# Side-chain edits in a nanobody designed against a DUF4625 protein

The starting design was a nanobody (VHH) modelled against a DUF4625 domain-containing protein from Bacteroidota. The structures and the effect of every edit were predicted by computer, and none was measured. Residues are numbered sequentially along each chain, rather than by an antibody scheme.

Target sequence: MKKILIVLVLAFVAMSCSDDDAQMFFFELVPTASVENVPEKFILNQADTLVVRFARPSICHSFQGFEFEREGNTRKIAVVTRVLEGGDQCVDPDEEDRVVPFIFRPEATGTVVLRFFQGDDADGEQQFLDIEVPIEEE

Starting nanobody: QVQLQESGGGLVQAGGSLRLSCAASAAIFSNNNMGWYRQAPGKERAAAAAAFIDGNVFAADSVKGRFTISRDNAKNTVYLQMNSLKPEDTAVYYCAAFNLLNRQTIYWGQGTQVTVSS

This is the structural model for those sequences.
């Protein structure tokens, strides 16, 4: 089953000065390269900071934040970038991976599965890096 | 089954203000970015502002400094405060809920008309 991309704001022929609502950018998920500083357990109601690394696909990408989707004990997590429209000017940045903090505060005991988005496979199915961590009261 | 419910539209003089509200179910609100899109006559629907789940906000250049989006997580409601309104802000404003991880579904409200007279 092919998923349909939902929300893009596009600027095209209306690149003239008169189209004030034309977007000069869009949002894009970027694959997580790695996740570090994962504790052996989370403590209920206490924040922990994990280290998330990703490569910018181009110099036009900048970190916007994290996308989330929760279902039961799983948390899908994705890096979101804001992408300035630049066509052929958006070259590869030739840089080390970007490092951003991901803060997690559990609200219930049990086990959480953190699912970090890692791109689509050849069939368009989303791939994830799954990290299972227990949540305890102490 | 509960969808998005907009309110607060209407007729206003240029230079005036309106506040749009969009109430959502807890399930939709907690798992989605919330945004306001607008469609002027003869134009395509375009994003005006969005409030992301992580707390970050977006505003189109045409409305920066005049429109402010905010989320009230306790009321499952997103607001669009529109100040210094201009006739070109006349449009149907739609509340939307979307998540880039869930590419199959975007939730839309019915739309609320905002008319700015000169």

The nanobody's CDR3 lay across the target's strands, with Leu100 and Leu101 against a mixed nonpolar and charged surface around target Leu29 and Glu67. In CDR2, Phe52 and Phe58 met target Phe27, while Asp54 and Asn56 hydrogen-bonded to the target's backbone. CDR1 added hydrogen bonds, and the framework touched the target's N-terminal stretch. Each round edited the template, meaning the best design so far, and was compared with it.

## 1. Leu101Phe

Replacing Leu101 in CDR3 with phenylalanine gave a design predicted to bind more tightly. Leucine had touched target Leu29, Glu67, Phe68, Lys76, Ala78, Phe117 and Phe128. The ring kept these contacts and the backbone hydrogen bond to target Gln126, and also reached Glu69 and Ile77, probably filling the site more completely. The nanobody shifted, bringing its Phe98 and Leu100 onto target Phe27, although Asn56 lost its backbone partner and Arg103 left target Gln126. This design became the template.

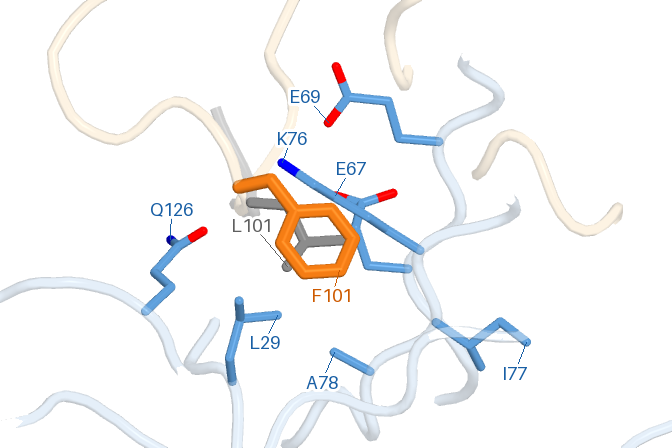
Leu101Phe, with the old side chain in gray, the new one in orange, and target residues including Leu29, Glu67 and Ile77 in blue. Dashes in these pictures mark polar contacts in a single prediction; some don't hold up in repeat predictions, and the text doesn't count them.

## 2. Val57Thr

Val57Thr, in CDR2, left predicted binding about the same. Both residues hydrogen-bonded to target Gln64 through their own backbone. Threonine has nearly the shape of valine, and its hydroxyl found no partner on the target. The template kept valine.

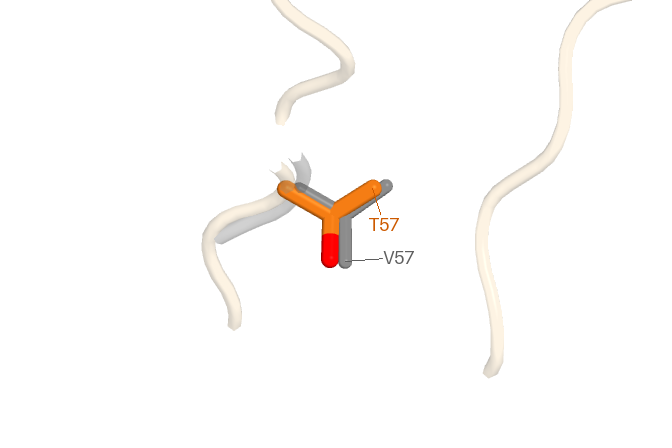
Val57Thr, with no target residue near enough to be drawn.

## 3. Arg103Thr

With threonine in place of CDR3 Arg103, the nanobody was predicted to bind about as tightly as before. Arginine had formed a salt bridge with target Asp120, whereas the short, neutral threonine made no lasting contact, and the nanobody moved. The bridge may have been worth little, as is common where water competes for both charges. The edit was not retained.

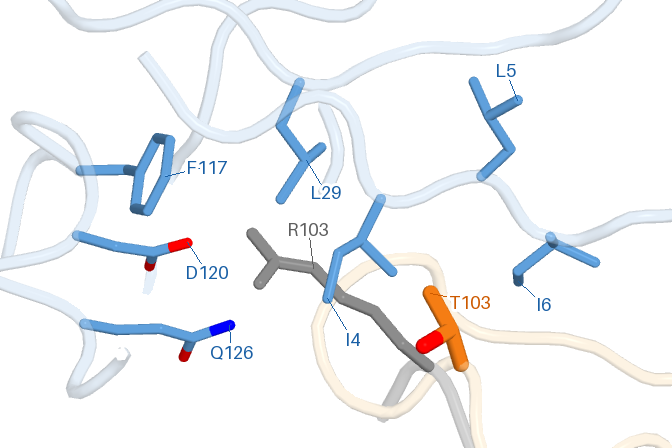
Arg103Thr beside target residues including Phe117, Asp120 and Gln126.

## 4. Val57Asn

Changing Val57 to asparagine made no appreciable difference to predicted binding, and valine stayed. The backbone hydrogen bond to target Gln64 persisted. Since valine, threonine and asparagine fared alike, this position appeared to contribute mainly through its main chain.

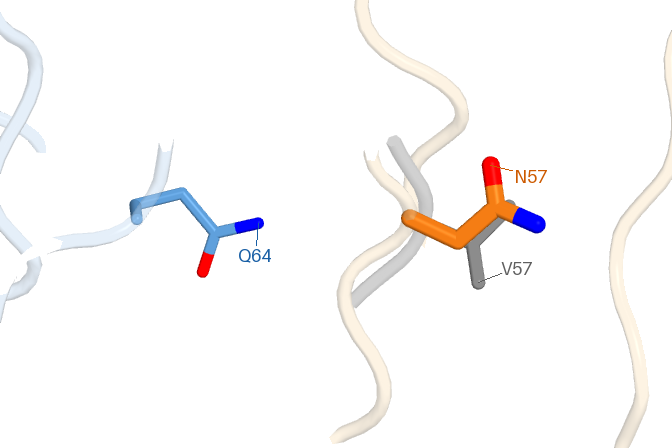
Val57Asn with target Gln64.

## 5. Asn99Thr

The CDR3 edit Asn99Thr was predicted to weaken binding and was discarded. Asparagine had rested against target Glu67, and threonine hydrogen-bonded to it instead. However, the nanobody shifted, separating its Phe98 from target Phe27 and its Phe101 from target Phe117. The branched side chain may have unsettled the loop, costing more in aromatic contact than the new bond returned.

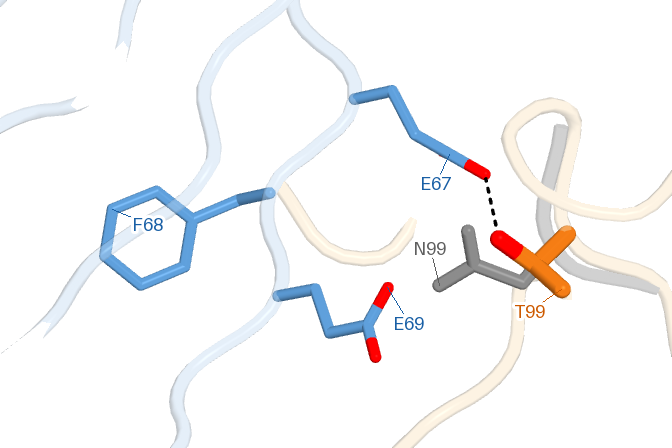
Asn99Thr with target Glu67, Phe68 and Glu69.

## 6. Phe101Asp

Aspartate in place of Phe101 gave a nanobody predicted to bind far more weakly. No reliable arrangement of the complex emerged, so no new contacts could be assigned. A likely explanation is that the edit removed the ring from among target Leu29, Phe117 and Phe128 while introducing a negative charge near Glu67 and Glu69. Phenylalanine was retained.

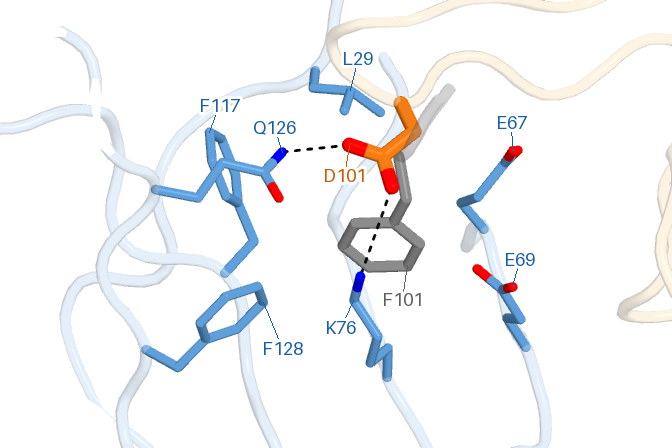
Phe101Asp with target residues including Leu29, Glu67, Glu69 and Phe117.

## 7. Phe58Leu

When Phe58 in CDR2 became leucine, the design was predicted to bind more weakly. The ring had touched target Phe25, Phe27, Gln64 and Arg82, but leucine reached only the phenylalanines. As the nanobody moved, its Asp54 and Asn56 gained contacts with target Gly65 and Gln64, while Val57 lost its backbone bond. Leucine seemed to surrender the polar neighbors without adequate compensation, and the template was unchanged.

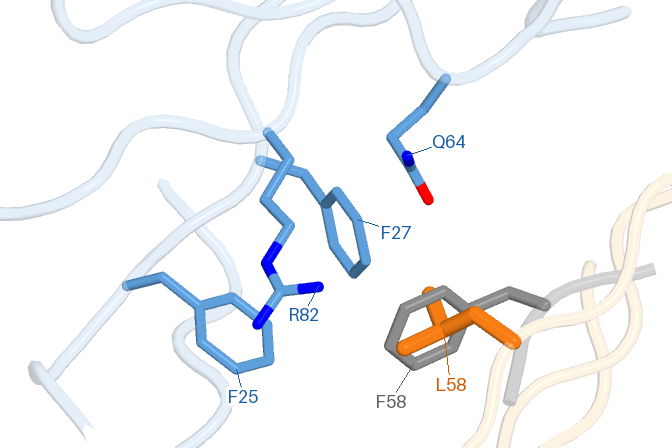
Phe58Leu with target Phe25, Phe27, Gln64 and Arg82.

## 8. Asn99Ala

Asn99Ala was predicted to bind far more weakly and was set aside. Alanine only grazed target Glu67, where asparagine had lain against it, and the shifted nanobody gained a hydrogen bond from the backbone of Phe101 to that glutamate. These modest changes did not explain so large a loss. Together with the threonine result, it suggested that asparagine helped to shape CDR3.

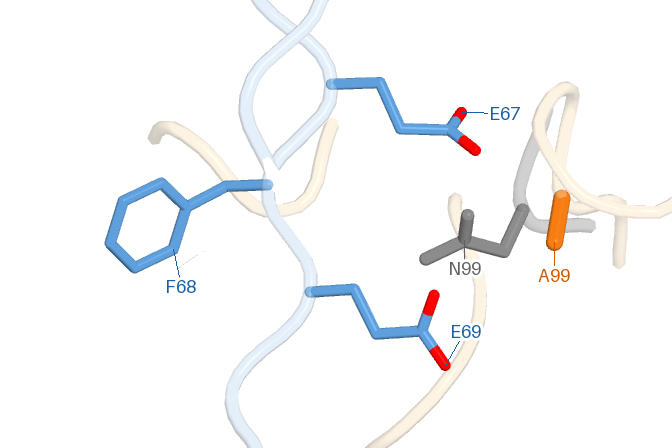
Asn99Ala with target Glu67, Phe68 and Glu69.

## 9. Phe52Val

Shortening CDR2 Phe52 to valine left the predicted strength of binding much as it was. Valine did not maintain the ring's contacts with target Phe27 and Gln64, and the nanobody's Val57 lost its backbone bond. In the altered arrangement, however, binder Ala51 met Phe27 and Ile53 met both target residues. These neighbors probably made up for the missing ring. The template kept phenylalanine.

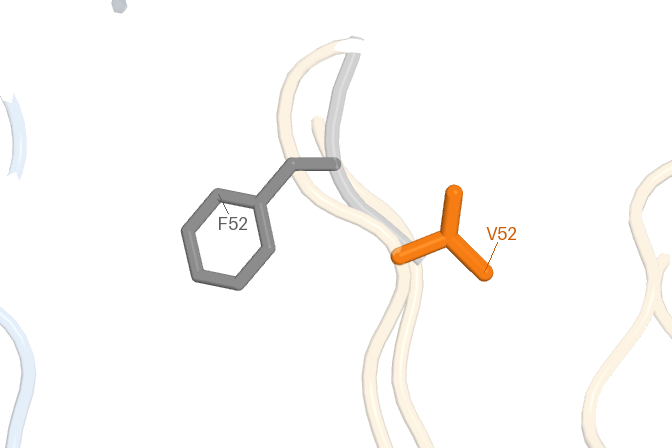
Phe52Val, with the old binder overlaid on the new pose and no target residue near enough to be drawn.

## 10. Arg103Lys

Lysine in place of Arg103 was predicted to bind neither more tightly nor more weakly. Although it preserved the positive charge, it held no stable contact with target Asp120, and the nanobody shifted. As with threonine, losing the salt bridge had little apparent cost. Arginine remained in the template.

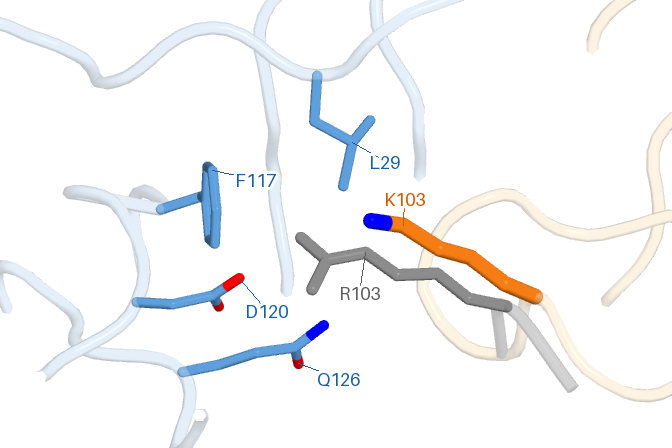
Arg103Lys with target Leu29, Phe117, Asp120 and Gln126.

## 11. Phe58Ser

Substituting serine for Phe58 produced a design predicted to bind more tightly. Serine gave up the ring's contacts with target Phe25 and Arg82, but still touched Phe27 and hydrogen-bonded to Gln64. The nanobody resettled, with its Ala50 against target Phe27, its Phe52 reaching Val80, and the backbone of its Ala59 bonded to Arg82. A small polar residue may have let CDR2 sit closer, whereas leucine had remained bulky and offered no hydrogen bond. The edit joined Phe101 in the new template.

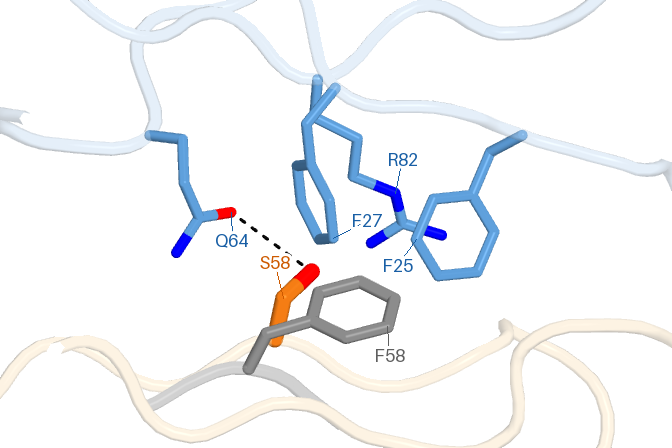
Phe58Ser with target Phe25, Phe27, Gln64 and Arg82.

## 12. Phe98Tyr

The CDR3 edit Phe98Tyr had little effect on predicted binding. Phenylalanine had leaned on target Phe27, which tyrosine merely brushed, and the added hydroxyl made no bond to the target. Close contact here seemed dispensable, at least with an aromatic ring still present. The edit was not carried forward.

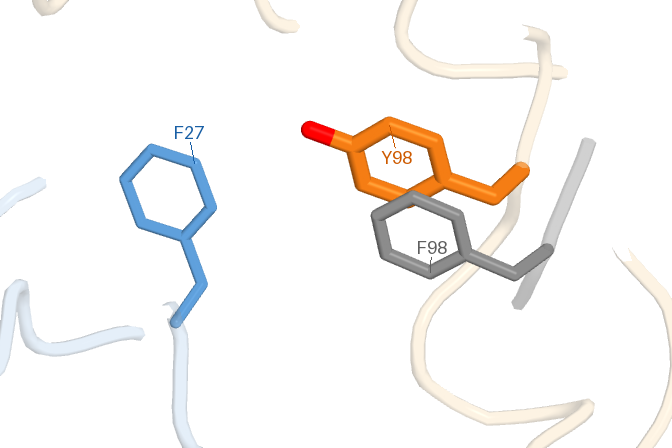
Phe98Tyr with target Phe27.

## 13. Leu100Ile

Exchanging CDR3 Leu100 for isoleucine gave essentially unchanged predicted binding. Both side chains lay against target Phe27, Leu29, Glu67 and Val80, and both residues kept a backbone hydrogen bond to Glu67. The patch apparently accepted either branching pattern in a nonpolar side chain of this size. Leucine stayed.

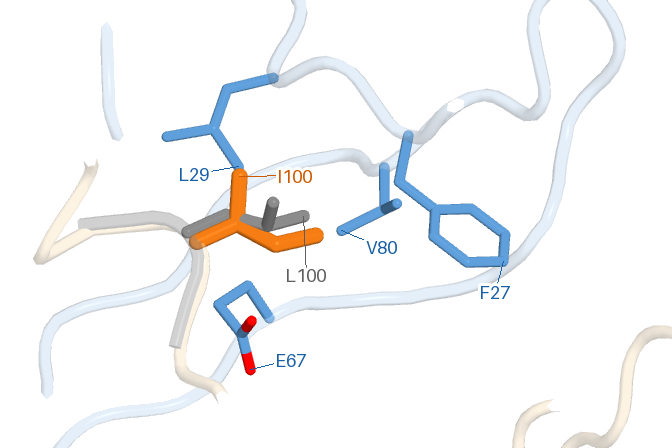
Leu100Ile with target Phe27, Leu29, Glu67 and Val80.

## 14. Ala59Trp

With tryptophan replacing Ala59 in CDR2, the design was predicted to bind about as tightly as the template. The backbone hydrogen bond to target Arg82 survived, and the large ring added no contact, presumably because it pointed away. A salt bridge between framework Lys43 and target Asp21 disappeared without evident penalty. Alanine was kept.

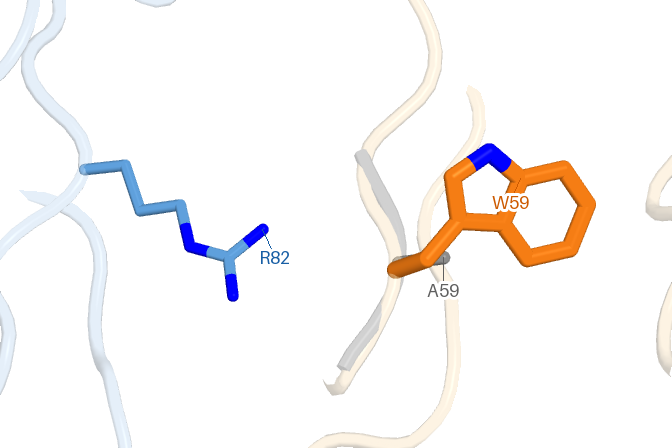
Ala59Trp with target Arg82.

## 15. Phe101Ser

Phe101Ser was predicted to bind more weakly and was not adopted. Serine kept the backbone bond to target Gln126 and bonded to Glu67 through both side chain and backbone, but the ring's broad packing was gone. The nanobody shifted and lost its Lys43 salt bridge. Hydrogen bonds seemed a poor substitute for filling this site, although neutral serine cost less than aspartate had.

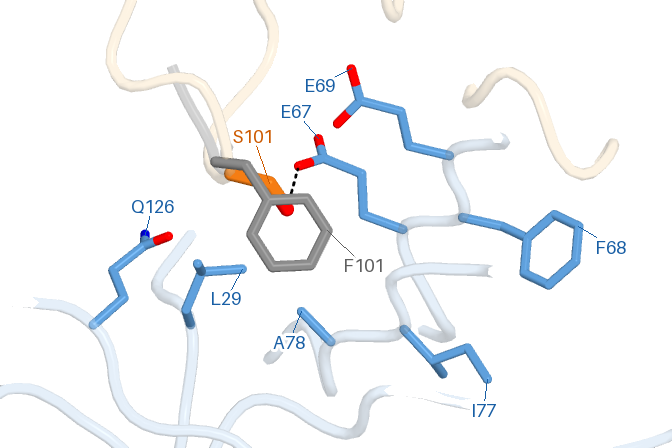
Phe101Ser with target residues including Leu29, Glu67, Ala78 and Gln126.

## 16. Leu100Glu

Glutamate in place of Leu100 was predicted to make binding far weaker. It still touched target Phe27, Leu29 and Glu67 and kept the backbone bond, but no longer reached Val80. Elsewhere, binder Asn99 gained a hydrogen bond to target Glu67 and the Lys43 salt bridge was lost. Given that isoleucine was tolerated, the probable cause was a carboxylate pressed against nonpolar residues and another acid. The template retained leucine.

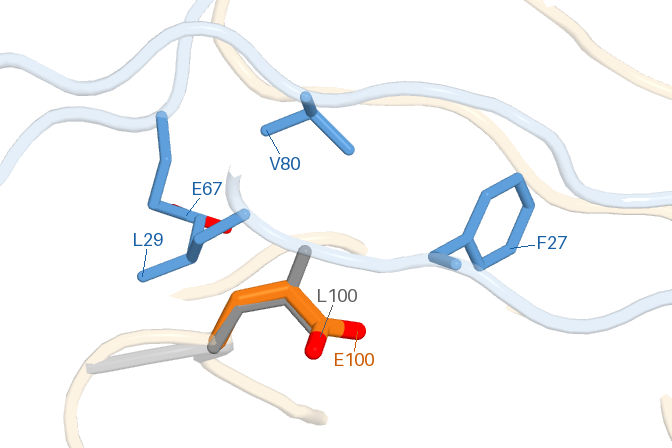
Leu100Glu with target Phe27, Leu29, Glu67 and Val80.

## 17. Phe98Met

The nanobody carrying Phe98Met was predicted to bind more weakly, so phenylalanine remained. Methionine made no persistent contact with target Phe27, the nanobody moved, and its Lys43 salt bridge was again absent. Because tyrosine had been tolerated with only a glancing contact, the ring may have mattered for supporting CDR3 as well as for touching the target.

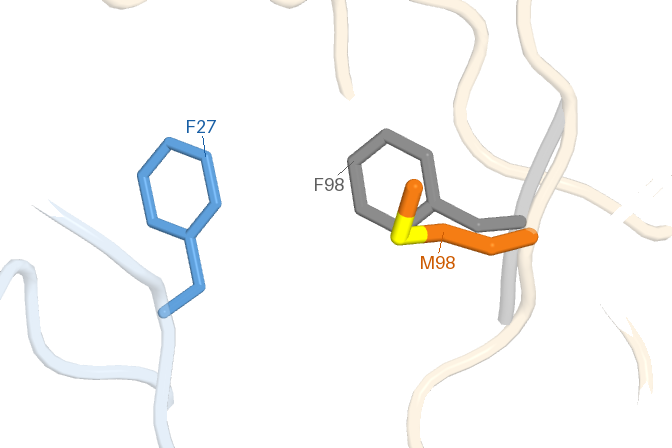
Phe98Met with target Phe27.

## 18. Asn56Ser

Changing Asn56 in CDR2 to serine gave a design predicted to bind more tightly. Asparagine had only skimmed target Gln64 and Gly65, whereas serine hydrogen-bonded to both the backbone and the side chain of Gln64. The shorter residue probably suited the narrow spacing between CDR2 and this strand. The edit was retained.

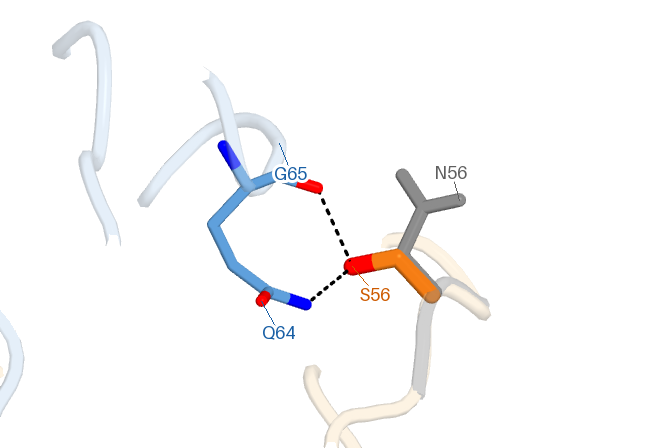
Asn56Ser with target Gln64 and Gly65.

## The best design and what the target favors

The best design combined Leu101Phe, Phe58Ser and Asn56Ser. It was predicted to bind far more tightly than the starting nanobody, and its interface was modelled with confidence.

Final nanobody: QVQLQESGGGLVQAGGSLRLSCAASAAIFSNNNMGWYRQAPGKERAAAAAAFIDGSVSAADSVKGRFTISRDNAKNTVYLQMNSLKPEDTAVYYCAAFNLFNRQTIYWGQGTQVTVSS

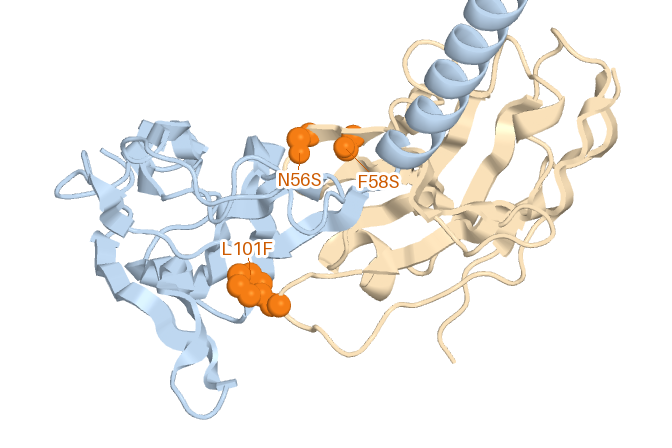
The final complex, with the target in pale blue, the nanobody in pale orange and the side chains that differ from the start as orange spheres.

The predictions favored an interface anchored by CDR3. Binder position 101 did best with an aromatic ring among target Leu29, Ala78, Phe117 and Phe128, and position 100 suited leucine or isoleucine against target Phe27, Leu29 and Val80. Asparagine was preferred at 99 and an aromatic residue at 98, possibly to hold the loop in shape. In CDR2, serines at 56 and 58 were favored, both hydrogen-bonding to target Gln64. Binder positions 52, 57, 59 and 103 tolerated the replacements tried.

The predictions argued most strongly against acidic residues at binder positions 100 and 101, beside target Glu67, and against alanine at 99. They also disfavored serine at 101, threonine at 99, methionine at 98 and leucine at 58. Overall, they favored nonpolar bulk on the target's hydrophobic patch and small hydrogen-bonding side chains alongside its Gln64.